# Fitting a minibinder to a PepSY-like domain

How does a small helical protein grip a surface made mostly of loops, where charged arginines and polar serines lie among aromatic rings? Covering the rings can release water favorably, but burying a polar group is costly unless it finds a partner. This is the problem posed by a site on a beta-lactamase-inhibitor-like PepSY-like domain-containing protein from Hymenobacter.

Target sequence: MKSPLLLLLAFLLWGPAGRAQSIPPAQVPPLTFVALQQLYPQAREVKWKRSQGWYQASYSQNQTQHLVRFDANGDVQATGDDMPIEALPEPVRYTLTNHFPSRKFCQAYKVLNTHTGAITYEMATCESYFSRTVVLTPNGQKLPRTYRW

Starting binder: SELEENYKIMLPMVKAVLKRLGVEQPEKDIEHFARLLAEDGEYDTEADVLPPVLQFIAAVEARNQ

Predicted starting complex, target first:
């Protein structure tokens, strides 16, 4: 007998380490929630994710998609704007084709680390199942899992 | 290739986890899933593989409904 409850409990106990997890607004630190409202009052359809060390708001403004990452104190750590897959740097596209041939990517963000000025590119897969976000430097290099913000 | 070497490692791990759970899935779905895990390169042990295998089972069940 294979109980759906046992599968659900196992899933809850072993959530993916180091991956961003969707969270309800109630789990967002109050200072971070307020910081979004104050800094991005025009943000619409806000969706929150949490990962190690940050909280991300993904939002629409003027029909374009954006993200902002905060720490728990409401300080901005990174910002991102969507971009077409076709506009990705050639080294990034090369890595997607050669290292992820079984995936199709439908969304990309150009992400700025607001403290270092570093640029990374984050690409999301099309599938609702087995989804993945790939994070690459402008030179198409993968980042260690522990540095994904 | 490095991806094929990773796949050769991932496929038996996925099958071992499915066997331990007592779950059968279509072979083509198991192979495709193992390739996705191999491309990720984040999975070293069967314990690492268990959470994504549970998501795989749920996804295939949802597709069949």
């Amino acid at each position: 007998m294979k109980s759906p409850l046992l599968l659900l409990l196992a899933f809850l106990l072993w959530g993916p380490a180091g991956r961003a997890q969707s969270i309800p607004p109630a789990q967002v630190p109050p200072l971070t929630f307020v910081a979004l409202q104050q800094l991005y009052p025009q943000a619409r359809e806000v969706k929150w994710k949490r990962s190690q060390g940050w909280y991300q708001a993904s939002y629409s403004q003027n029909q374009t998609q954006h993200l902002v990452r905060f720490d728990a104190n409401g300080d901005v750590q990174a910002t991102g704007d969507d971009m077409p897959i076709e506009a990705l740097p050639e080294p990034v596209r090369y890595t997607l084709t050669n290292h992820f041939p079984s995936r199709k990517f439908c969304q990309a963000y150009k992400v700025l680390n607001t403290h270092t000025g570093a640029i990374t590119y984050e690409m999301a897969t099309c599938e609702s199942y087995f989804s993945r976000t790939v994070v690459l430097t402008p030179n198409g290099q993968k980042l260690p899992r522990t540095y994904r913000w | 290739s490095e991806l094929e070497e990773n796949y050769k490692i991932m496929l038996p791990m996925v099958k071992a986890v499915l066997k331990r759970l007592g779950v059968e899935q279509p072979e083509k779905d198991i192979e495709h899933f193992a390739r996705l895990l191999a491309e990720d390169g984040e999975y070293d042990t069967e314990a690492d593989v268990l959470p994504p295998v549970l998501q795989f089972i749920a996804a295939v069940e949802a597709r069949n409904q």

All structures and outcomes here are computed, and none has been checked by experiment.

The binder has three helices and initially meets the target mainly through helices 2 and 3. Each variant is compared with the working design, the best so far, which stays in place unless a variant improves on it. Replacements are always in the binder.

## Leucine 36 to alanine, proline 51 to serine

Computed binding drops sharply, and the binder has no reliable placement. Leu36 in helix 2 rests against target Ser102 and Arg103, while Pro51 in helix 3 has no lasting contact. Shortening the leucine may remove useful surface, but the proline replacement could also matter.

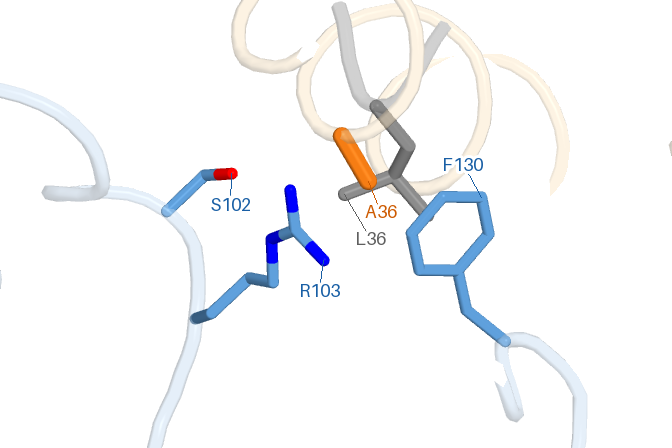
Leucine 36 to alanine near target Ser102, Arg103 and Phe130, with old side chains gray, new ones orange and target residues blue, as in every close-up. Each close-up shows one of several predicted models, with close polar atoms joined by dashes; a bond that most other predictions lack is treated as absent in the text.

## Glutamate 39 to tryptophan

The predicted loss is large, with no dependable docking. Glu39 in helix 2 lies along target Phe100, Pro101 and Ser102, hydrogen bonding to the serine and its backbone. A bulky indole probably cannot reproduce that polar fit.

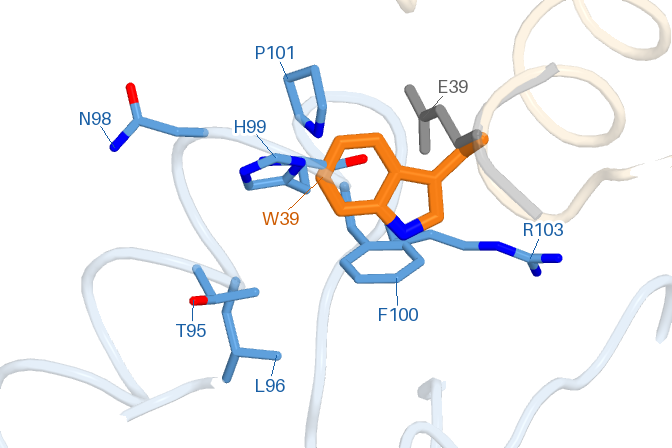
Glutamate 39 to tryptophan, overlaid on the earlier pose, near target His99, Phe100, Pro101 and Arg103.

## Arginine 35 to alanine

This replacement is expected to hurt badly, leaving the complex uncertain. Arg35 in helix 2 only grazes target Ser102, so its contacts do not explain the result.

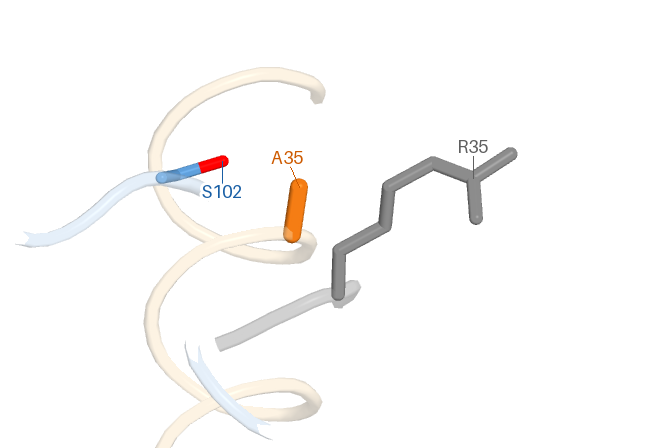
Arginine 35 to alanine beside target Ser102.

## Glutamate 39 to glutamine, glutamate 42 to glutamine

Computed binding goes far down, and no convincing arrangement emerges. Glu39 hydrogen bonds to target Ser102, and the loop residue Glu42 forms salt bridges with target Arg132 and Arg145. Glutamine preserves size but removes charge, suggesting that at least one acid matters here.

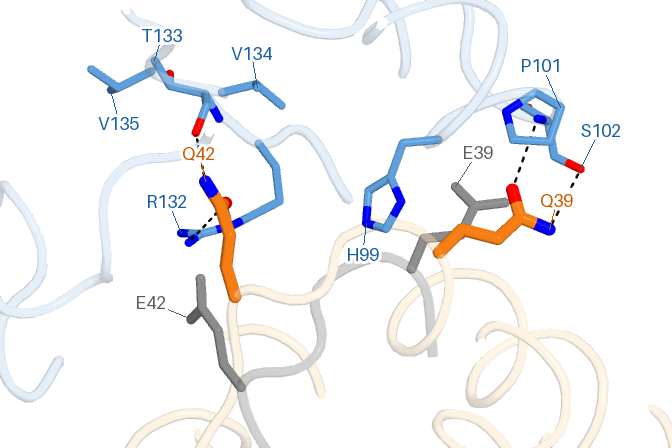
Both glutamate to glutamine replacements, at 39 and 42, near target Pro101, Ser102 and Arg132.

## Leucine 3 to isoleucine, aspartate 40 to threonine

The pair brings a heavy predicted loss and an unresolved binding position. Leu3 in helix 1 touches target His99 and Pro101; Asp40 in helix 2 pairs with target Arg103 and Arg132. Threonine cannot form those salt bridges, though the reshaped leucine may share the blame.

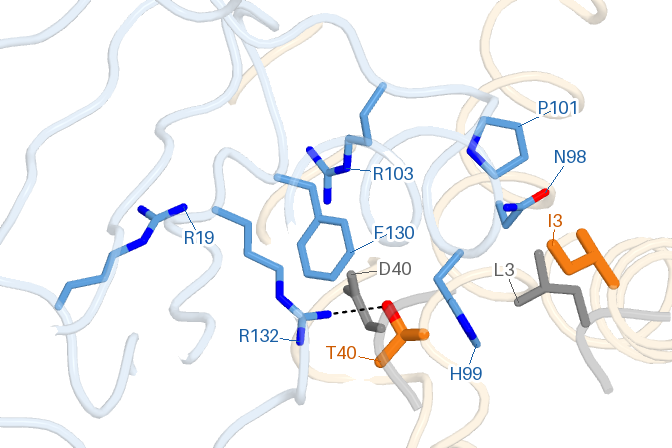
Leucine 3 to isoleucine and aspartate 40 to threonine near target His99, Pro101, Arg103 and Arg132.

## Leucine 50 to tryptophan, glutamine 55 to phenylalanine

Computed binding is essentially unchanged. In helix 3, position 50 stays out of the interface. Gln55 only brushes target Phe130, whereas Phe55 reaches target Ala10, Phe11, Trp14 and Tyr129. Binder Phe33 meanwhile loses Phe130. New contacts do not guarantee a gain, and neither replacement is kept.

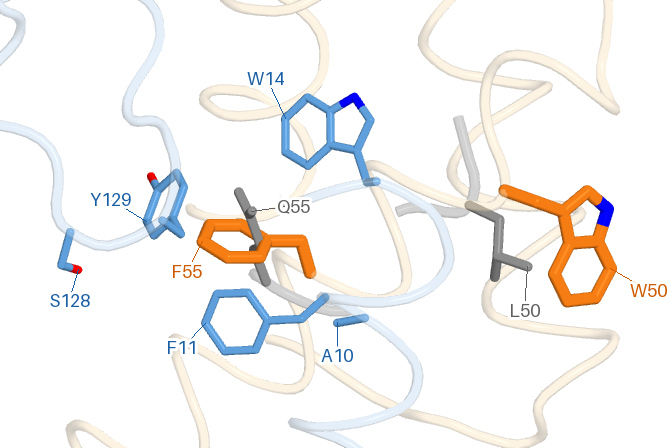
Leucine 50 to tryptophan and glutamine 55 to phenylalanine, with target Phe11, Trp14 and Tyr129.

## Aspartate 40 to threonine, glutamate 42 to arginine

A steep predicted loss follows, with no trustworthy complex. The original acids pair with target Arg103, Arg132 and Arg145. Removing one negative charge and reversing the other plausibly turns attraction into repulsion.

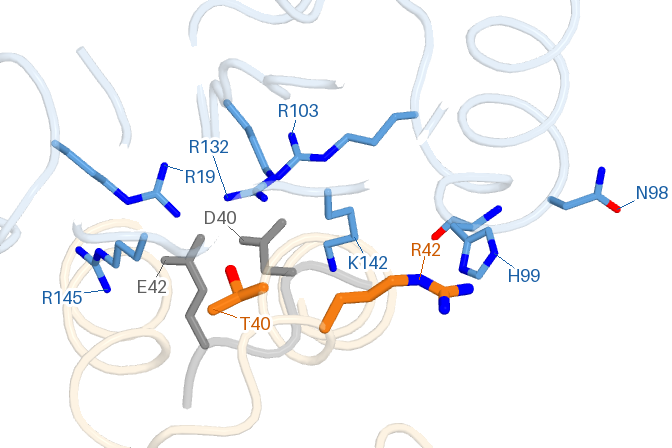
Aspartate 40 to threonine and glutamate 42 to arginine, overlaid on the earlier pose, near target Arg103, Arg132 and Arg145.

## Glutamine 25 to alanine, leucine 36 to glutamate

Computed binding goes up greatly, and both replacements enter the working design. Loop position 25 has no stable contact before or after. Where Leu36 simply rested against the target, Glu36 hydrogen bonds to target Ser131 and the backbone of Arg132, while its own backbone bonds to Arg103.

The binder shifts, bringing its Asp29 and His32 against target Phe130 and breaking the salt bridges of its Glu42. The new polar network is the likelier cause of the gain, although neither replacement is tested alone.

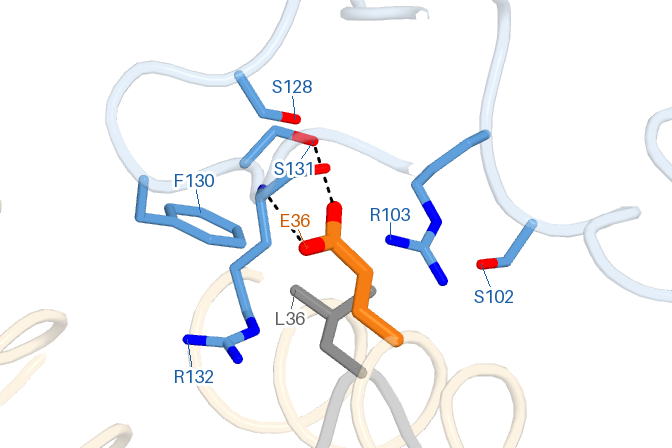
Leucine 36 to glutamate among target Arg103, Ser131 and Arg132.

## Leucine 3 to isoleucine, phenylalanine 56 to tyrosine

These conservative replacements are expected to hurt considerably. Ile3 keeps target Pro101 and adds His99, and Tyr56 in helix 3 still meets target Phe130. However, the binder moves, and its Asp29 and His32 lose Phe130. Either the altered branching or the added hydroxyl could disturb the fit.

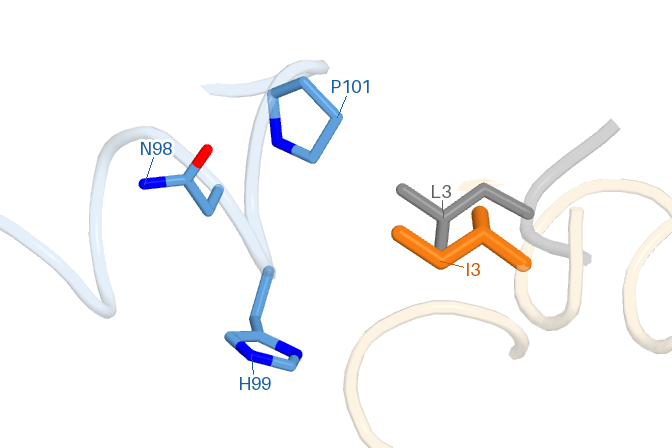
Leucine 3 to isoleucine beside target Asn98, His99 and Pro101.

## Leucine 3 to methionine, histidine 32 to methionine

Computed binding falls steeply, and docking becomes unreliable. Leu3 touches target Pro101, while His32 in helix 2 lies against target Ser102 and Phe130. Flexible methionines may hold these surfaces less precisely, but their effects cannot be separated.

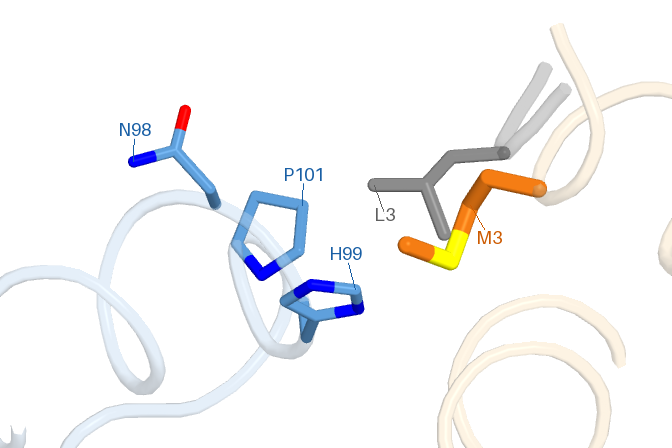
Leucine 3 to methionine near target His99 and Pro101.

## Glutamate 36 to aspartate, glutamate 39 to phenylalanine

The result is a predicted loss. The shorter Asp36 gains salt bridges with target Arg103 and Arg132 but gives up Ser131. Phe39 reaches target Val134 and Leu136, abandoning the Ser102 hydrogen bonds and the Arg103 salt bridge that Glu39 makes by now. The binder shifts, and the new contacts apparently fail to compensate.

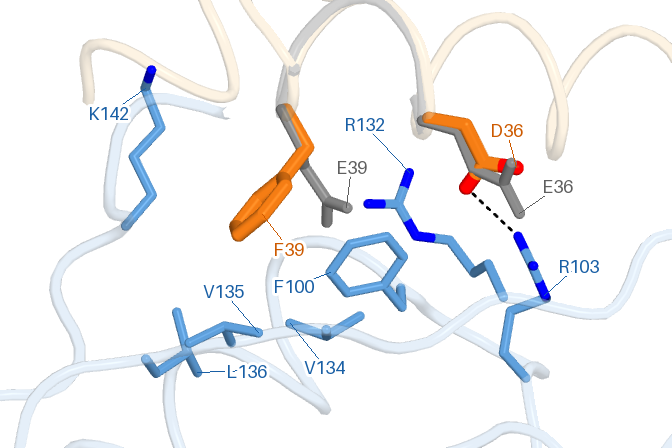
Glutamate 36 to aspartate and glutamate 39 to phenylalanine, with the old binder overlaid on the new pose, near target Arg103, Arg132 and Val134.

## Histidine 32 to glutamine

This replacement is expected to help, and it joins the working design. His32 merely touches target Ser102 and Phe130. Gln32 keeps the ring contact and hydrogen bonds to the serine's backbone, probably because its flexible amide can reach a favorable geometry.

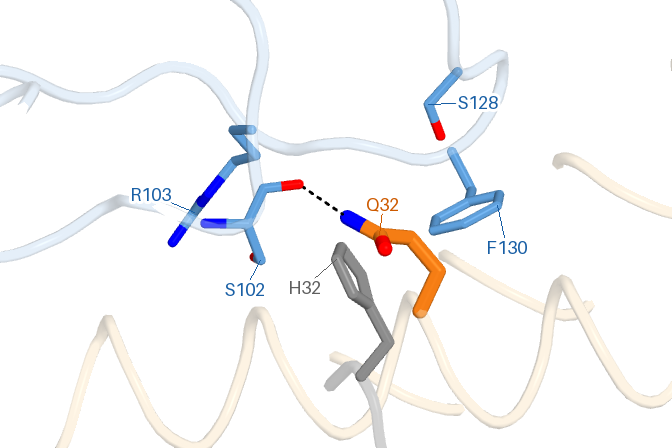
Histidine 32 to glutamine near target Ser102 and Phe130.

## Leucine 21 to arginine, glutamine 55 to glutamate

Computed binding goes up, and both replacements are carried forward. Position 21 in helix 1 makes no persistent contact either way. Gln55 now lies against target Pro16 and Arg19; Glu55 forms salt bridges with target Arg19 and Arg132. Charge pairing is a reasonable explanation, though Arg21 may contribute indirectly.

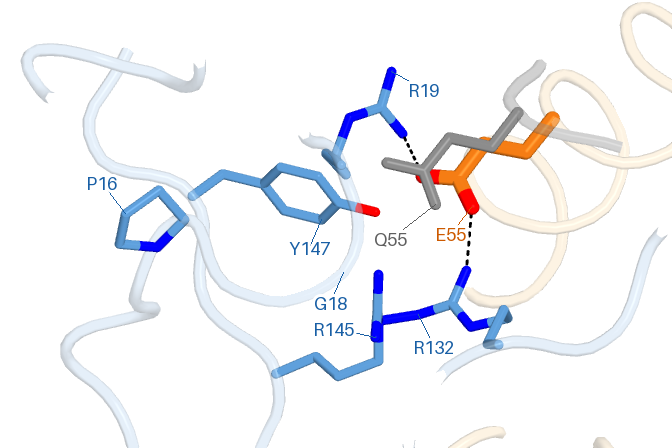
Glutamine 55 to glutamate near target Arg19 and Arg132.

## Aspartate 29 to glutamate, glutamate 36 to glutamine

The predicted loss is severe. Asp29 in helix 2 hydrogen bonds to target Tyr129 and touches Phe130, but the longer Glu29 holds neither. Gln36 retains its bond to target Ser131 but lacks charge, and binder Gln32 loses target Ser102 and Phe130. Length at 29, charge at 36, or both may be responsible.

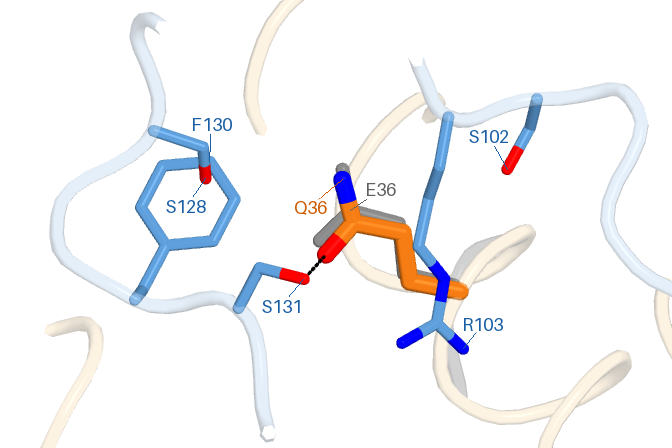
Glutamate 36 to glutamine, with the old binder overlaid on the new pose, near target Arg103, Phe130 and Ser131.

## Glutamate 55 to tyrosine, alanine 59 to methionine

Computed binding goes down. Tyr55 hydrogen bonds to target Arg19 and reaches Phe130 and Trp149, but forfeits the salt bridges. Met59 in helix 3 touches target Tyr129 and Phe130, as alanine already does. Added bulk seems a poor exchange for paired charges.

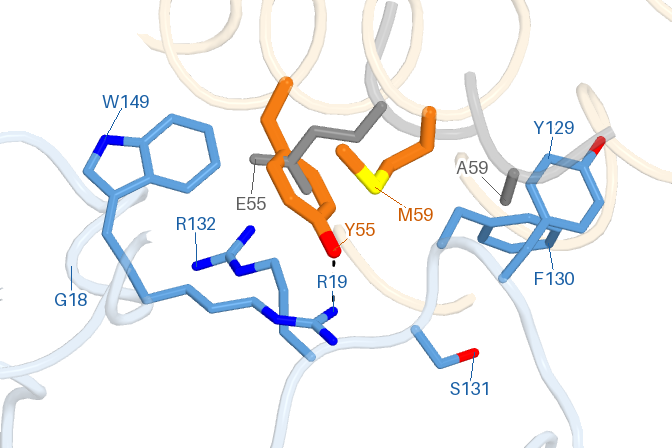
Glutamate 55 to tyrosine and alanine 59 to methionine near target Arg19, Tyr129, Phe130 and Arg132.

## Aspartate 29 to leucine, glutamate 36 to serine

Together these are expected to hurt greatly. Leu29 still touches target Tyr129 but cannot hydrogen bond to it. Ser36 bonds to target Arg132 instead of Ser131, and binder Gln32 loses its bonds to target Ser102. New contacts appear along helix 3, but evidently do not offset the disruption along helix 2.

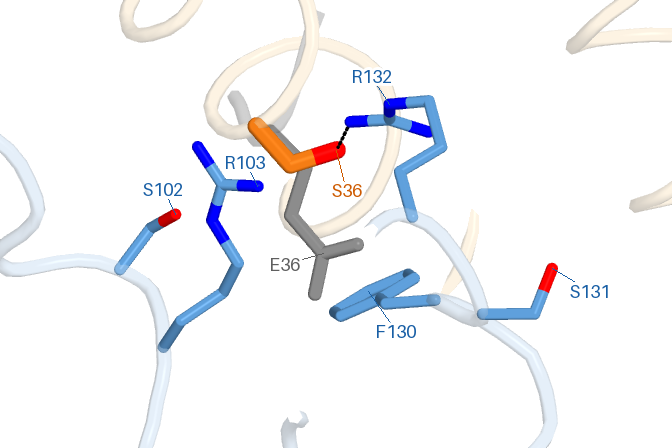
Glutamate 36 to serine among target Arg103, Ser131 and Arg132.

## What this target wants from a binder

The best design carries Arg21, Ala25, Gln32, Glu36 and Glu55. Its modelled interface is confident, and its computed binding is far above that of the starting design.

Final binder: SELEENYKIMLPMVKAVLKRRGVEAPEKDIEQFARELAEDGEYDTEADVLPPVLEFIAAVEARNQ

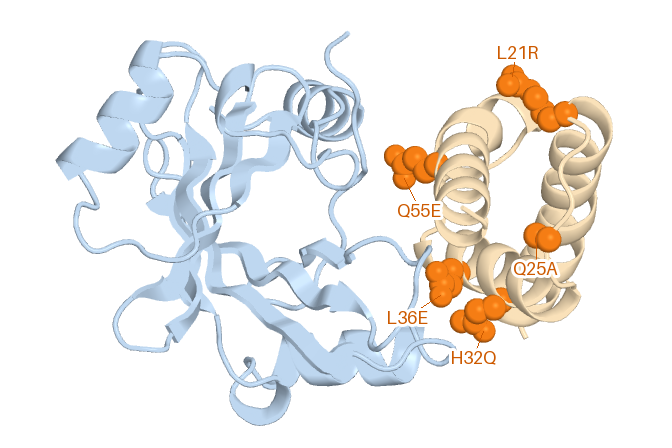
The final complex, with the target pale blue, the binder pale orange and side chains that differ from the start as orange spheres.

The predictions favor a polar, largely acidic face on helix 2: Asp29 hydrogen bonding to target Tyr129, Gln32 and Glu39 to Ser102, and Glu36 to Ser131, with Glu39 and Asp40 pairing with Arg103. On helix 3, they favor an acid at 55 facing target Arg19 and Arg132.

Nonpolar contacts complete the fit. Binder Phe33, Phe56 and Ala59 gather around target Phe130, and binder Leu3 meets target Pro101. Arg35 is worth keeping despite its modest contact.

The predictions disfavor neutralizing or reversing the interface acids, placing aromatic rings at 39, and assuming that similar side chains are interchangeable at 3, 29, 36 or 56. Much of this evidence comes from paired replacements, so it supports the overall pattern more firmly than any single position.